# Fitting a minibinder to a phage integrase domain

A tryptophan near the end of a helix marks this site on the N-terminal SAM-like domain of a phage integrase from Geodermatophilus. Proline, leucine and tyrosine join it in a hydrophobic patch bordered by charged side chains.

Target sequence: MTVAAWSEQWLAAQTGIKPSTRYRYGSLLRTHVLPLWGRYRLADVTHAEVAAWVASLRSKASAPSTVRQAHRVFSLLLELAVRDGRIPAIRPPAFPCRG

Starting binder, 88 residues: SPLMESVLDSLKDKLSKKDLRKLRKILERFKRDAKKAGAKEAIRLAAKASKDATKLLRKAGLSNAAIATALGFINIVALRRLQRLANQ

All structures and outcomes here are computed, and none is an experimental measurement.

Binder helix 1 lies along target residues Leu34 to Tyr40. Binder helix 4 meets the same patch around Trp37 and also the target helix running from Ala48 to Lys60. Every mutation is in the binder. Each candidate is built from and compared with the working design, the best so far, and its mutations are kept only if it is favored.

## Candidate 1

What happens when Glu5Met and Ile67Trp are introduced together?

Result: The pair is strongly disfavored by the calculation. Glu5 in helix 1 originally rests against target Arg39, and Ile67 in helix 4 against target Lys60, but the mutant has no reliable placement. Losing a negative charge beside arginine could hurt, as could the bulk of tryptophan.

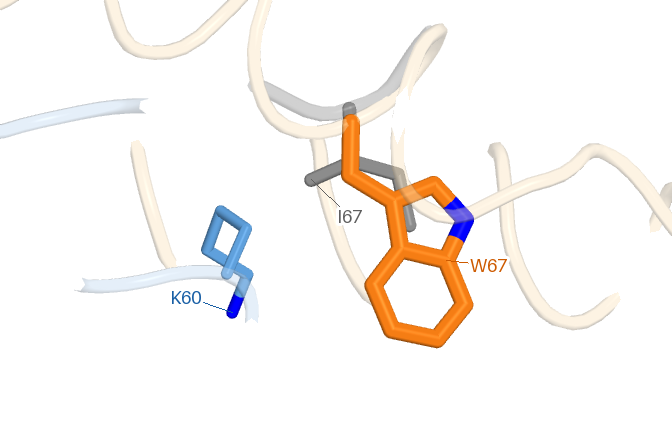
Ile67Trp beside target Lys60, with the old side chain gray, the new one orange and the target blue. In every panel, a dashed line is a polar contact in that particular model; the text follows the consensus of the predictions, so the two can differ.

## Candidate 2

How does the binder fare with Ser6Glu and Arg80His?

Result: The calculation heavily disfavors it and finds no dependable binding mode. Ser6 in helix 1 normally hydrogen-bonds to the target backbone at Leu34, Pro35, Leu36, Gly38 and Arg39. Arg80 in helix 4 hydrogen-bonds to target Tyr40 and forms a salt bridge with target Glu49. Glutamate lacks serine's donor hydroxyl, and the shorter, mostly neutral histidine probably cannot maintain the bridge.

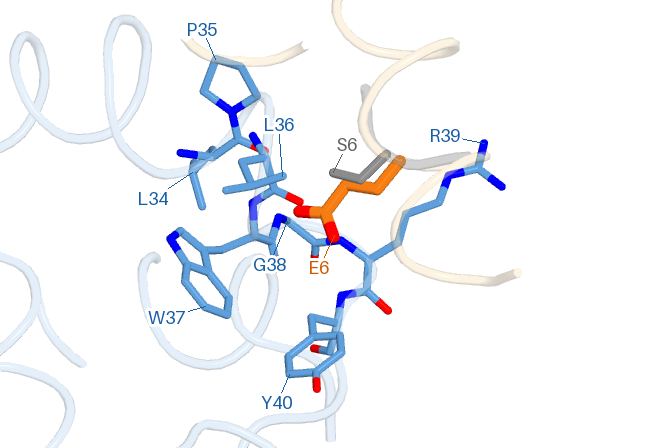
Ser6Glu, overlaid on the earlier pose, with target Leu34 through Tyr40.

## Candidate 3

What is the effect of Lys31Ala with Leu62Gln?

Result: This candidate is favored by the calculation and becomes the working design. Neither position 31 in helix 2 nor position 62 in a loop touches the target consistently, before or after, so contacts do not explain the gain. Alanine's preference for helices, or a more polar loop, might help the binder's own fold.

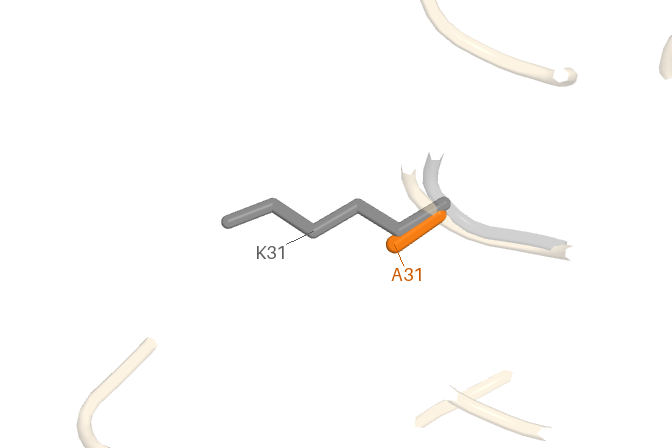
Lys31Ala, with no target residue near enough to draw.

## Candidate 4

How does helix 4 respond to Ala68Leu and Gly72Ser?

Result: The mutations are sharply disfavored, leaving the complex uncertain. Binder Ala68 nestles against target Leu57 and Lys60 while its backbone hydrogen-bonds to target Ser56, and Gly72 grazes target Leu36 and Ser56. Both replacements add volume where the chains come close, which may force them apart.

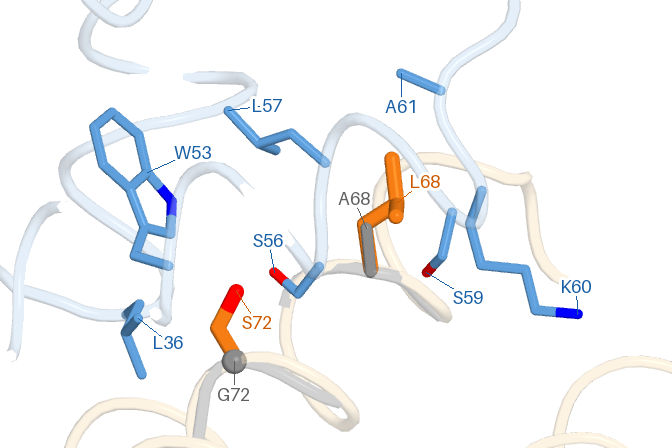
Ala68Leu and Gly72Ser, overlaid on the earlier pose, near target Leu36, Ser56, Leu57 and Lys60.

## Candidate 5

What follows from Ser6Leu and Phe73Leu?

Result: The calculation strongly disfavors the pair and cannot place the binder with confidence. Leucine has no hydroxyl to reproduce Ser6's hydrogen bonds to the target backbone. Phe73 in helix 4 only brushes target Leu36, making position 6 the likelier cause, although the phenylalanine could matter to the binder's fold.

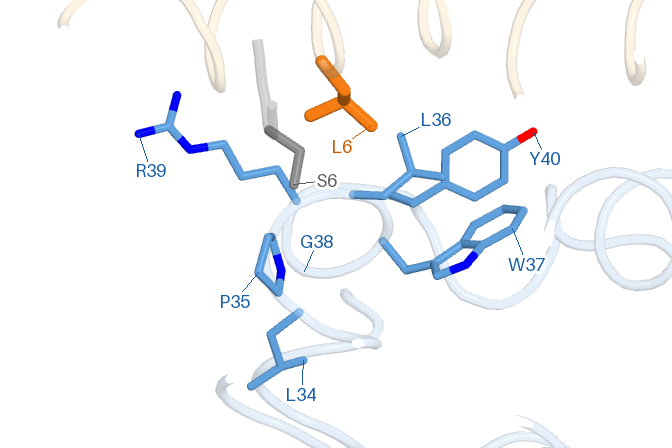
Ser6Leu alongside target Leu34 through Tyr40.

## Candidate 6

How do Ala68Asp and Thr69Met compare with the working design?

Result: They are disfavored by a wide margin, and no trustworthy arrangement emerges. In helix 4, Ala68 meets target Leu57 and Lys60, while Thr69 meets target Pro35 and Leu36. Aspartate could in principle pair with the lysine, but burying its charge beside leucine may be costly. Methionine may also need more room than threonine.

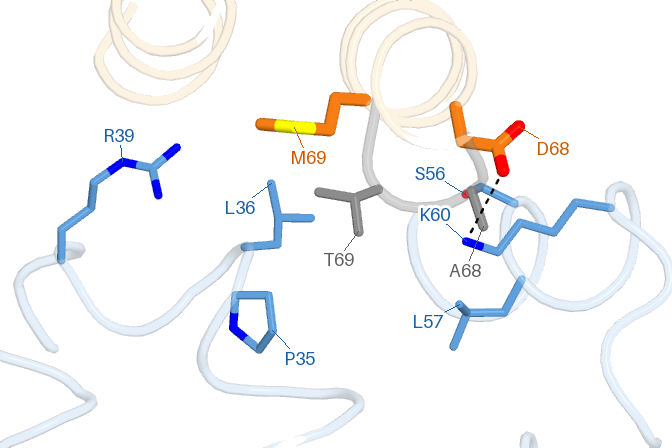
Ala68Asp and Thr69Met near target Pro35, Leu36, Leu57 and Lys60.

## Candidate 7

What do Leu71Ile and Arg80Lys do?

Result: The calculation favors them, and both helix 4 mutations enter the working design. Ile71 retains leucine's contact with target Lys60 and adds one with target Ser56. Lys80 preserves the hydrogen bond to target Tyr40 and the salt bridge to target Glu49. Isoleucine's branch near the backbone may improve the fit, though neither mutation is tested alone.

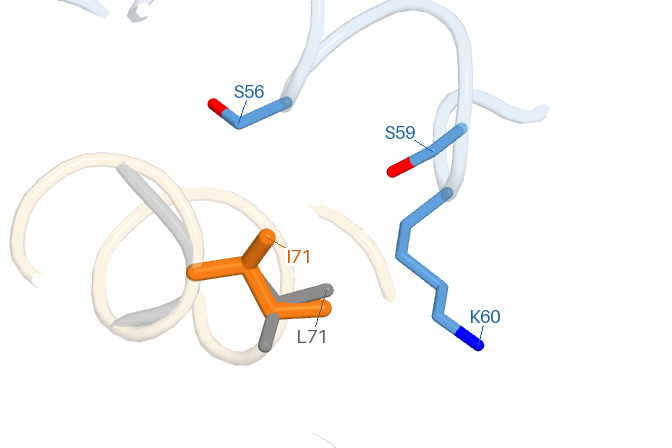
Leu71Ile with target Ser56, Ser59 and Lys60.

## Candidate 8

Where do Arg58Lys and Asn64His leave the design?

Result: It is strongly disfavored by the calculation. Arg58 in helix 3 holds a positive charge close to target Lys60, whereas Lys58 makes no lasting contact. Asn64 in helix 4 sits against that same target lysine, which His64 hardly reaches. The lost packing may outweigh any relief from repulsion.

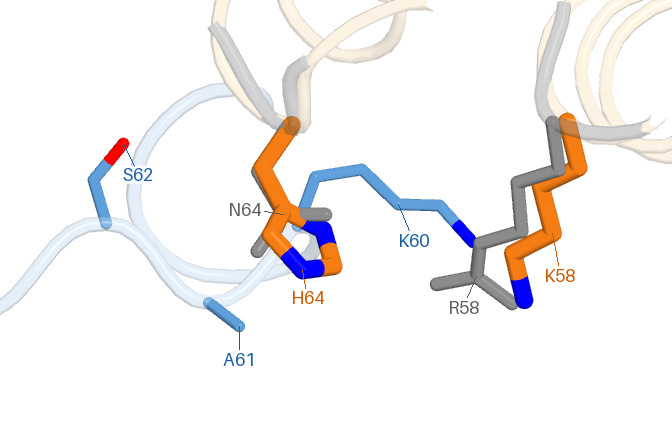
Asn64His and Arg58Lys near target Lys60, Ala61 and Ser62.

## Candidate 9

What comes of combining Pro2Lys, Leu3Val and Ile76Ser?

Result: The combination is heavily disfavored, with no credible bound structure. In helix 1, Pro2 contacts target Tyr40, and Leu3 covers target Leu36, Trp37 and Tyr40. Ile76 in helix 4 lies against target Trp37 and Glu49. Shrinking both Leu3 and Ile76 probably strips hydrophobic cover from the tryptophan.

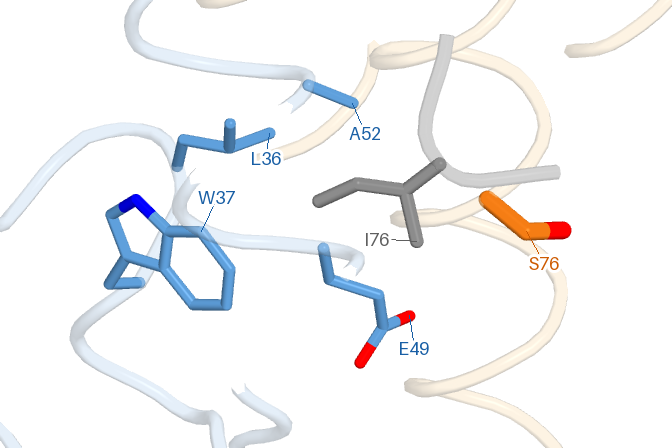
Ile76Ser with target Leu36, Trp37, Glu49 and Ala52.

## Candidate 10

How are Glu5Tyr and Ala65Asn judged?

Result: The calculation disfavors them. Tyr5 still leans on target Arg39, but without glutamate's complementary charge. In helix 4, Ala65 skims target Thr31 and His32, while Asn65 makes fuller contact with His32. That contact may not repay the lost charge or the cost of taking an amide out of water.

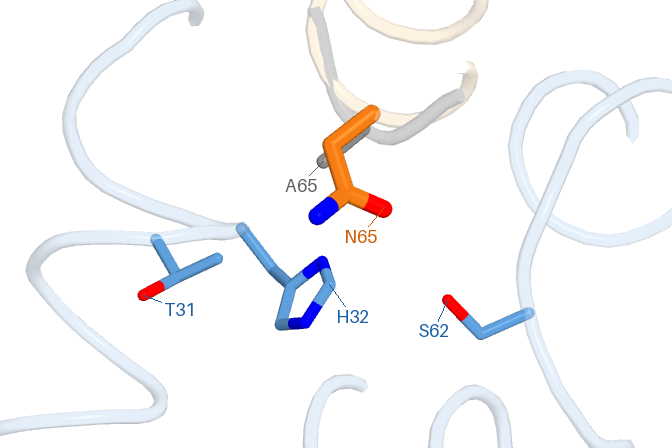
Ala65Asn near target Thr31, His32 and Ser62.

## Candidate 11

What happens with Pro2Phe, Ser6Lys and Ala68Lys?

Result: This set is strongly disfavored, and its position on the target is unresolved. It alters the contact with target Tyr40, removes the hydroxyl that bonds to the target backbone, and puts a positive charge beside target Lys60. Crowding at binder positions 6 and 68 would fit the earlier results there.

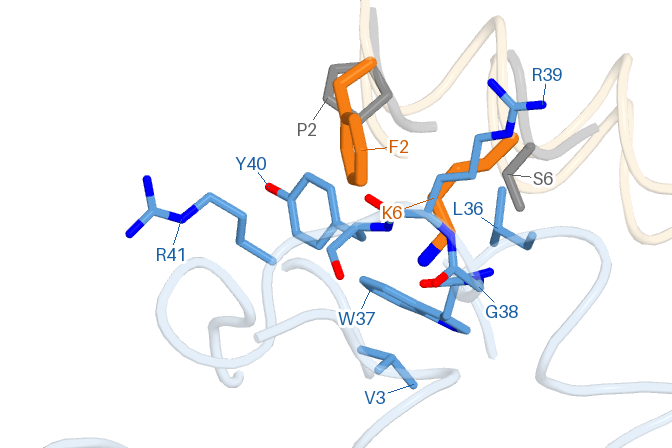
Ser6Lys and Pro2Phe, overlaid on the earlier pose, near target Leu36 through Arg41.

## Candidate 12

How does Ser6Val fare alongside Leu79Phe?

Result: The calculation sharply disfavors the pair and yields no reliable complex. Valine is fairly small, but its side chain cannot make serine's hydrogen bonds, which suggests that compactness alone is not enough at position 6. Leu79 in helix 4 touches target Ala48 and Glu49, where a rigid aromatic ring might also fit poorly.

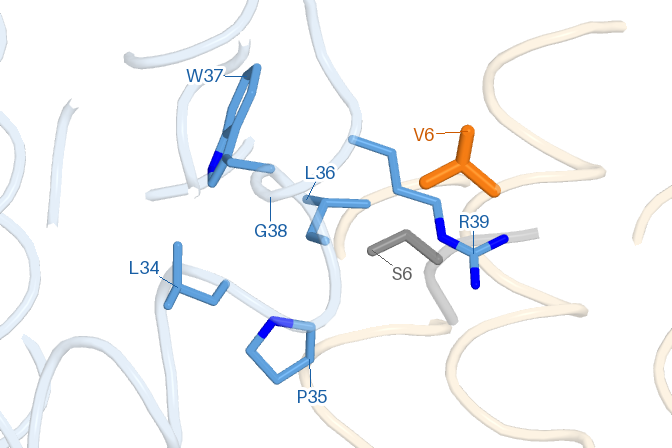
Ser6Val alongside target Leu34 through Arg39.

## Candidate 13

What is the effect of Glu5Leu, Arg58Gln and Asn75Thr?

Result: Together they are heavily disfavored, with no convincing placement. Glutamine removes the like charge near target Lys60, but leucine removes the opposite charge near target Arg39. Asn75 in helix 4 rests on target Ala52 and hydrogen-bonds to its backbone, which the shorter threonine may be unable to reach.

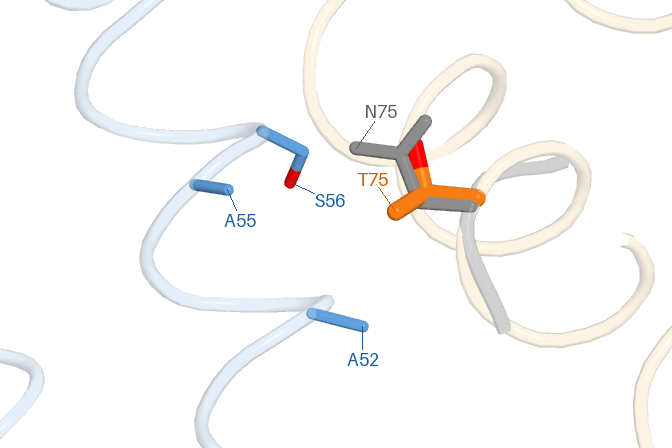
Asn75Thr, overlaid on the earlier pose, with target Ala52, Ala55 and Ser56.

## Candidate 14

How does helix 1 respond to Leu3Asp and Glu5Arg?

Result: The mutant is strongly disfavored by the calculation, and its contacts cannot be assigned reliably. Aspartate brings a charge to the position covering target Leu36, Trp37 and Tyr40. Arginine reverses the charge next to target Arg39. Either mismatch could plausibly disrupt the interface.

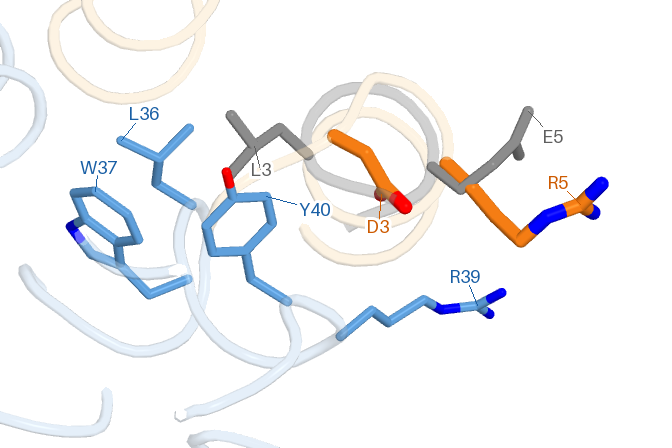
Leu3Asp and Glu5Arg, overlaid on the earlier pose, with target Leu36, Trp37, Arg39 and Tyr40.

## Candidate 15

What follows from Leu3Thr and Ile76Val?

Result: The calculation disfavors them by a large margin and settles on no clear binding mode. Both original residues contact target Trp37. Threonine is shorter and more polar than leucine, and valine is a carbon smaller than isoleucine. As in candidate 9, this patch appears to need the reach of the larger hydrophobic side chains.

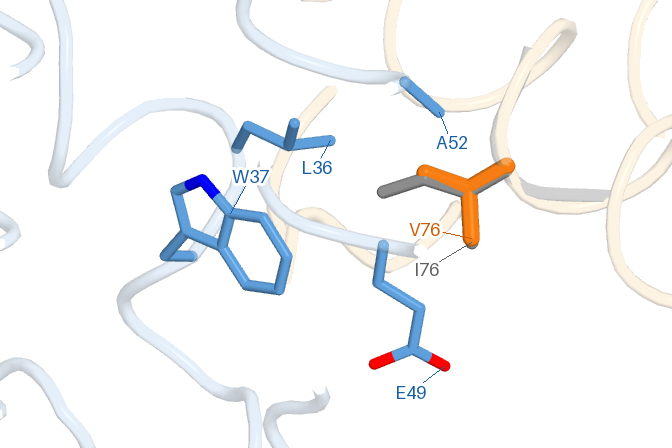
Ile76Val, overlaid on the earlier pose, with target Leu36, Trp37, Glu49 and Ala52.

## Candidate 16

What do Val7Arg and Ser10Tyr do?

Result: They are sharply disfavored, leaving the bound arrangement in doubt. In helix 1, Val7 touches target Leu36 and shares a backbone-to-backbone hydrogen bond with target Pro35, on which Ser10 also rests. Much larger side chains probably prevent such a close approach.

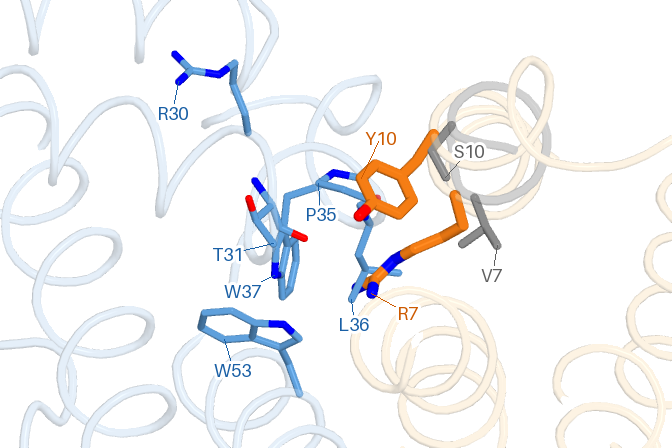
Val7Arg and Ser10Tyr, overlaid on the earlier pose, near target Thr31, Pro35, Leu36 and Trp37.

## Candidate 17

How do Lys25Gln, Ala47Lys and Leu79Val compare with the working design?

Result: They are favored by the calculation, and all three are carried forward. Val79 keeps leucine's contact with target Ala48 and trades target Glu49 for Ala52, plausibly a better partner for a small hydrocarbon. Positions 25 in helix 2 and 47 in helix 3 have no persistent target contact in either form, but may contribute through the binder's fold.

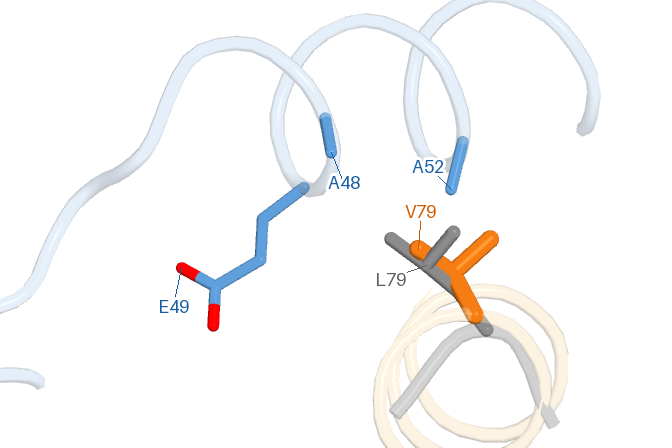
Leu79Val with target Ala48, Glu49 and Ala52.

## Candidate 18

What comes of Glu5Asn with Ser10Ala?

Result: The calculation disfavors this pair. Asn5 still contacts target Arg39 and Ala10 still contacts target Pro35, but their neighbors' contacts shift. Binder Ser6 loses hydrogen bonds to the backbone of target Leu34 and Pro35, while gaining one to the backbone of target Arg39 and a contact with target Leu36. Binder Pro2 loses touch with target Arg39. Helix 1 may therefore be seated less well.

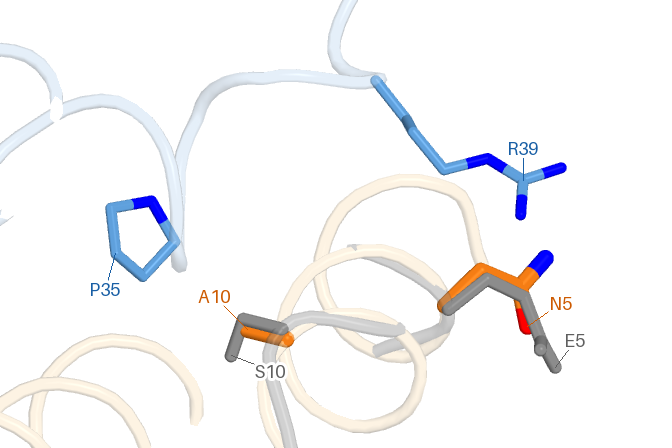
Ser10Ala and Glu5Asn with target Pro35 and Arg39.

## Candidate 19

What happens when Leu3Val is paired with Ala68Leu?

Result: The pair is strongly disfavored, and no dependable complex is predicted. Valine shortens the side chain covering target Leu36, Trp37 and Tyr40, while leucine enlarges the one facing target Leu57 and Lys60. A gap at the first site or crowding at the second would agree with candidates 9 and 4.

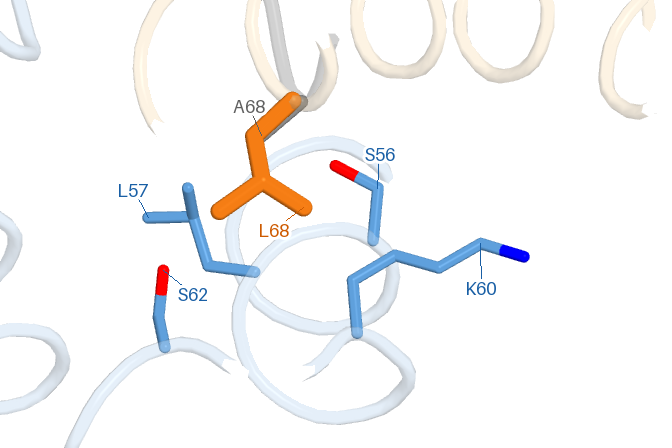
Ala68Leu near target Ser56, Leu57 and Lys60.

## The final design

Candidate 17 is the best overall, and the calculation strongly favors it over the start, with a confidently predicted interface. It carries Lys25Gln, Lys31Ala, Ala47Lys, Leu62Gln, Leu71Ile, Leu79Val and Arg80Lys.

Final sequence: SPLMESVLDSLKDKLSKKDLRKLRQILERFARDAKKAGAKEAIRLAKKASKDATKLLRKAGQSNAAIATAIGFINIVAVKRLQRLANQ

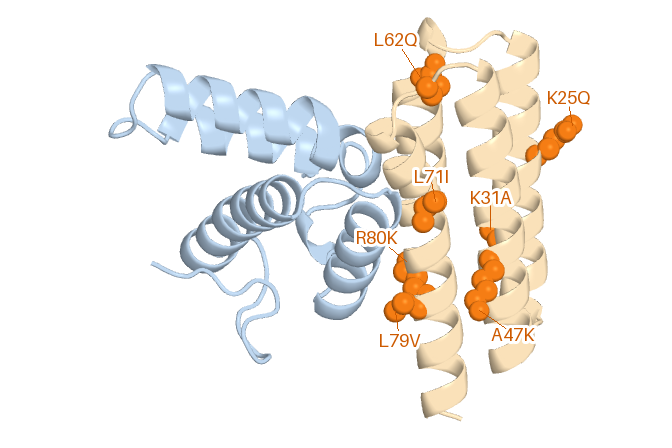
The final complex, with the target pale blue, the binder pale orange and side chains that differ from the start as orange spheres.

## What this target wants from a binder

Every candidate combines mutations, so preferences at single positions are inferences. In helix 1, the predictions favor Ser6, whose small hydroxyl side chain bonds to the target backbone at Leu34, Pro35, Leu36 and Gly38. They also favor compact Val7 and Ser10 near target Pro35, and acidic Glu5 beside target Arg39. Binder Asp9 forms a salt bridge with that arginine but is never varied. Around target Trp37, the preferred cover is hydrophobic Leu3 together with Ile76 from helix 4.

Elsewhere in helix 4, the predictions favor small Ala68 and Gly72, Thr69 against target Pro35 and Leu36, Asn64 and Ile67 against target Lys60, and Asn75 bonded to the backbone of target Ala52. Branched Ile71 and Val79 suit the target helix, and either lysine or arginine at position 80 links target Tyr40 and Glu49.

The predictions argue against replacing Ser6, enlarging Ala68, shrinking Leu3 and Ile76, or removing the negative charge at position 5. The favored candidates keep these features, making only conservative substitutions at the interface or mutations away from it.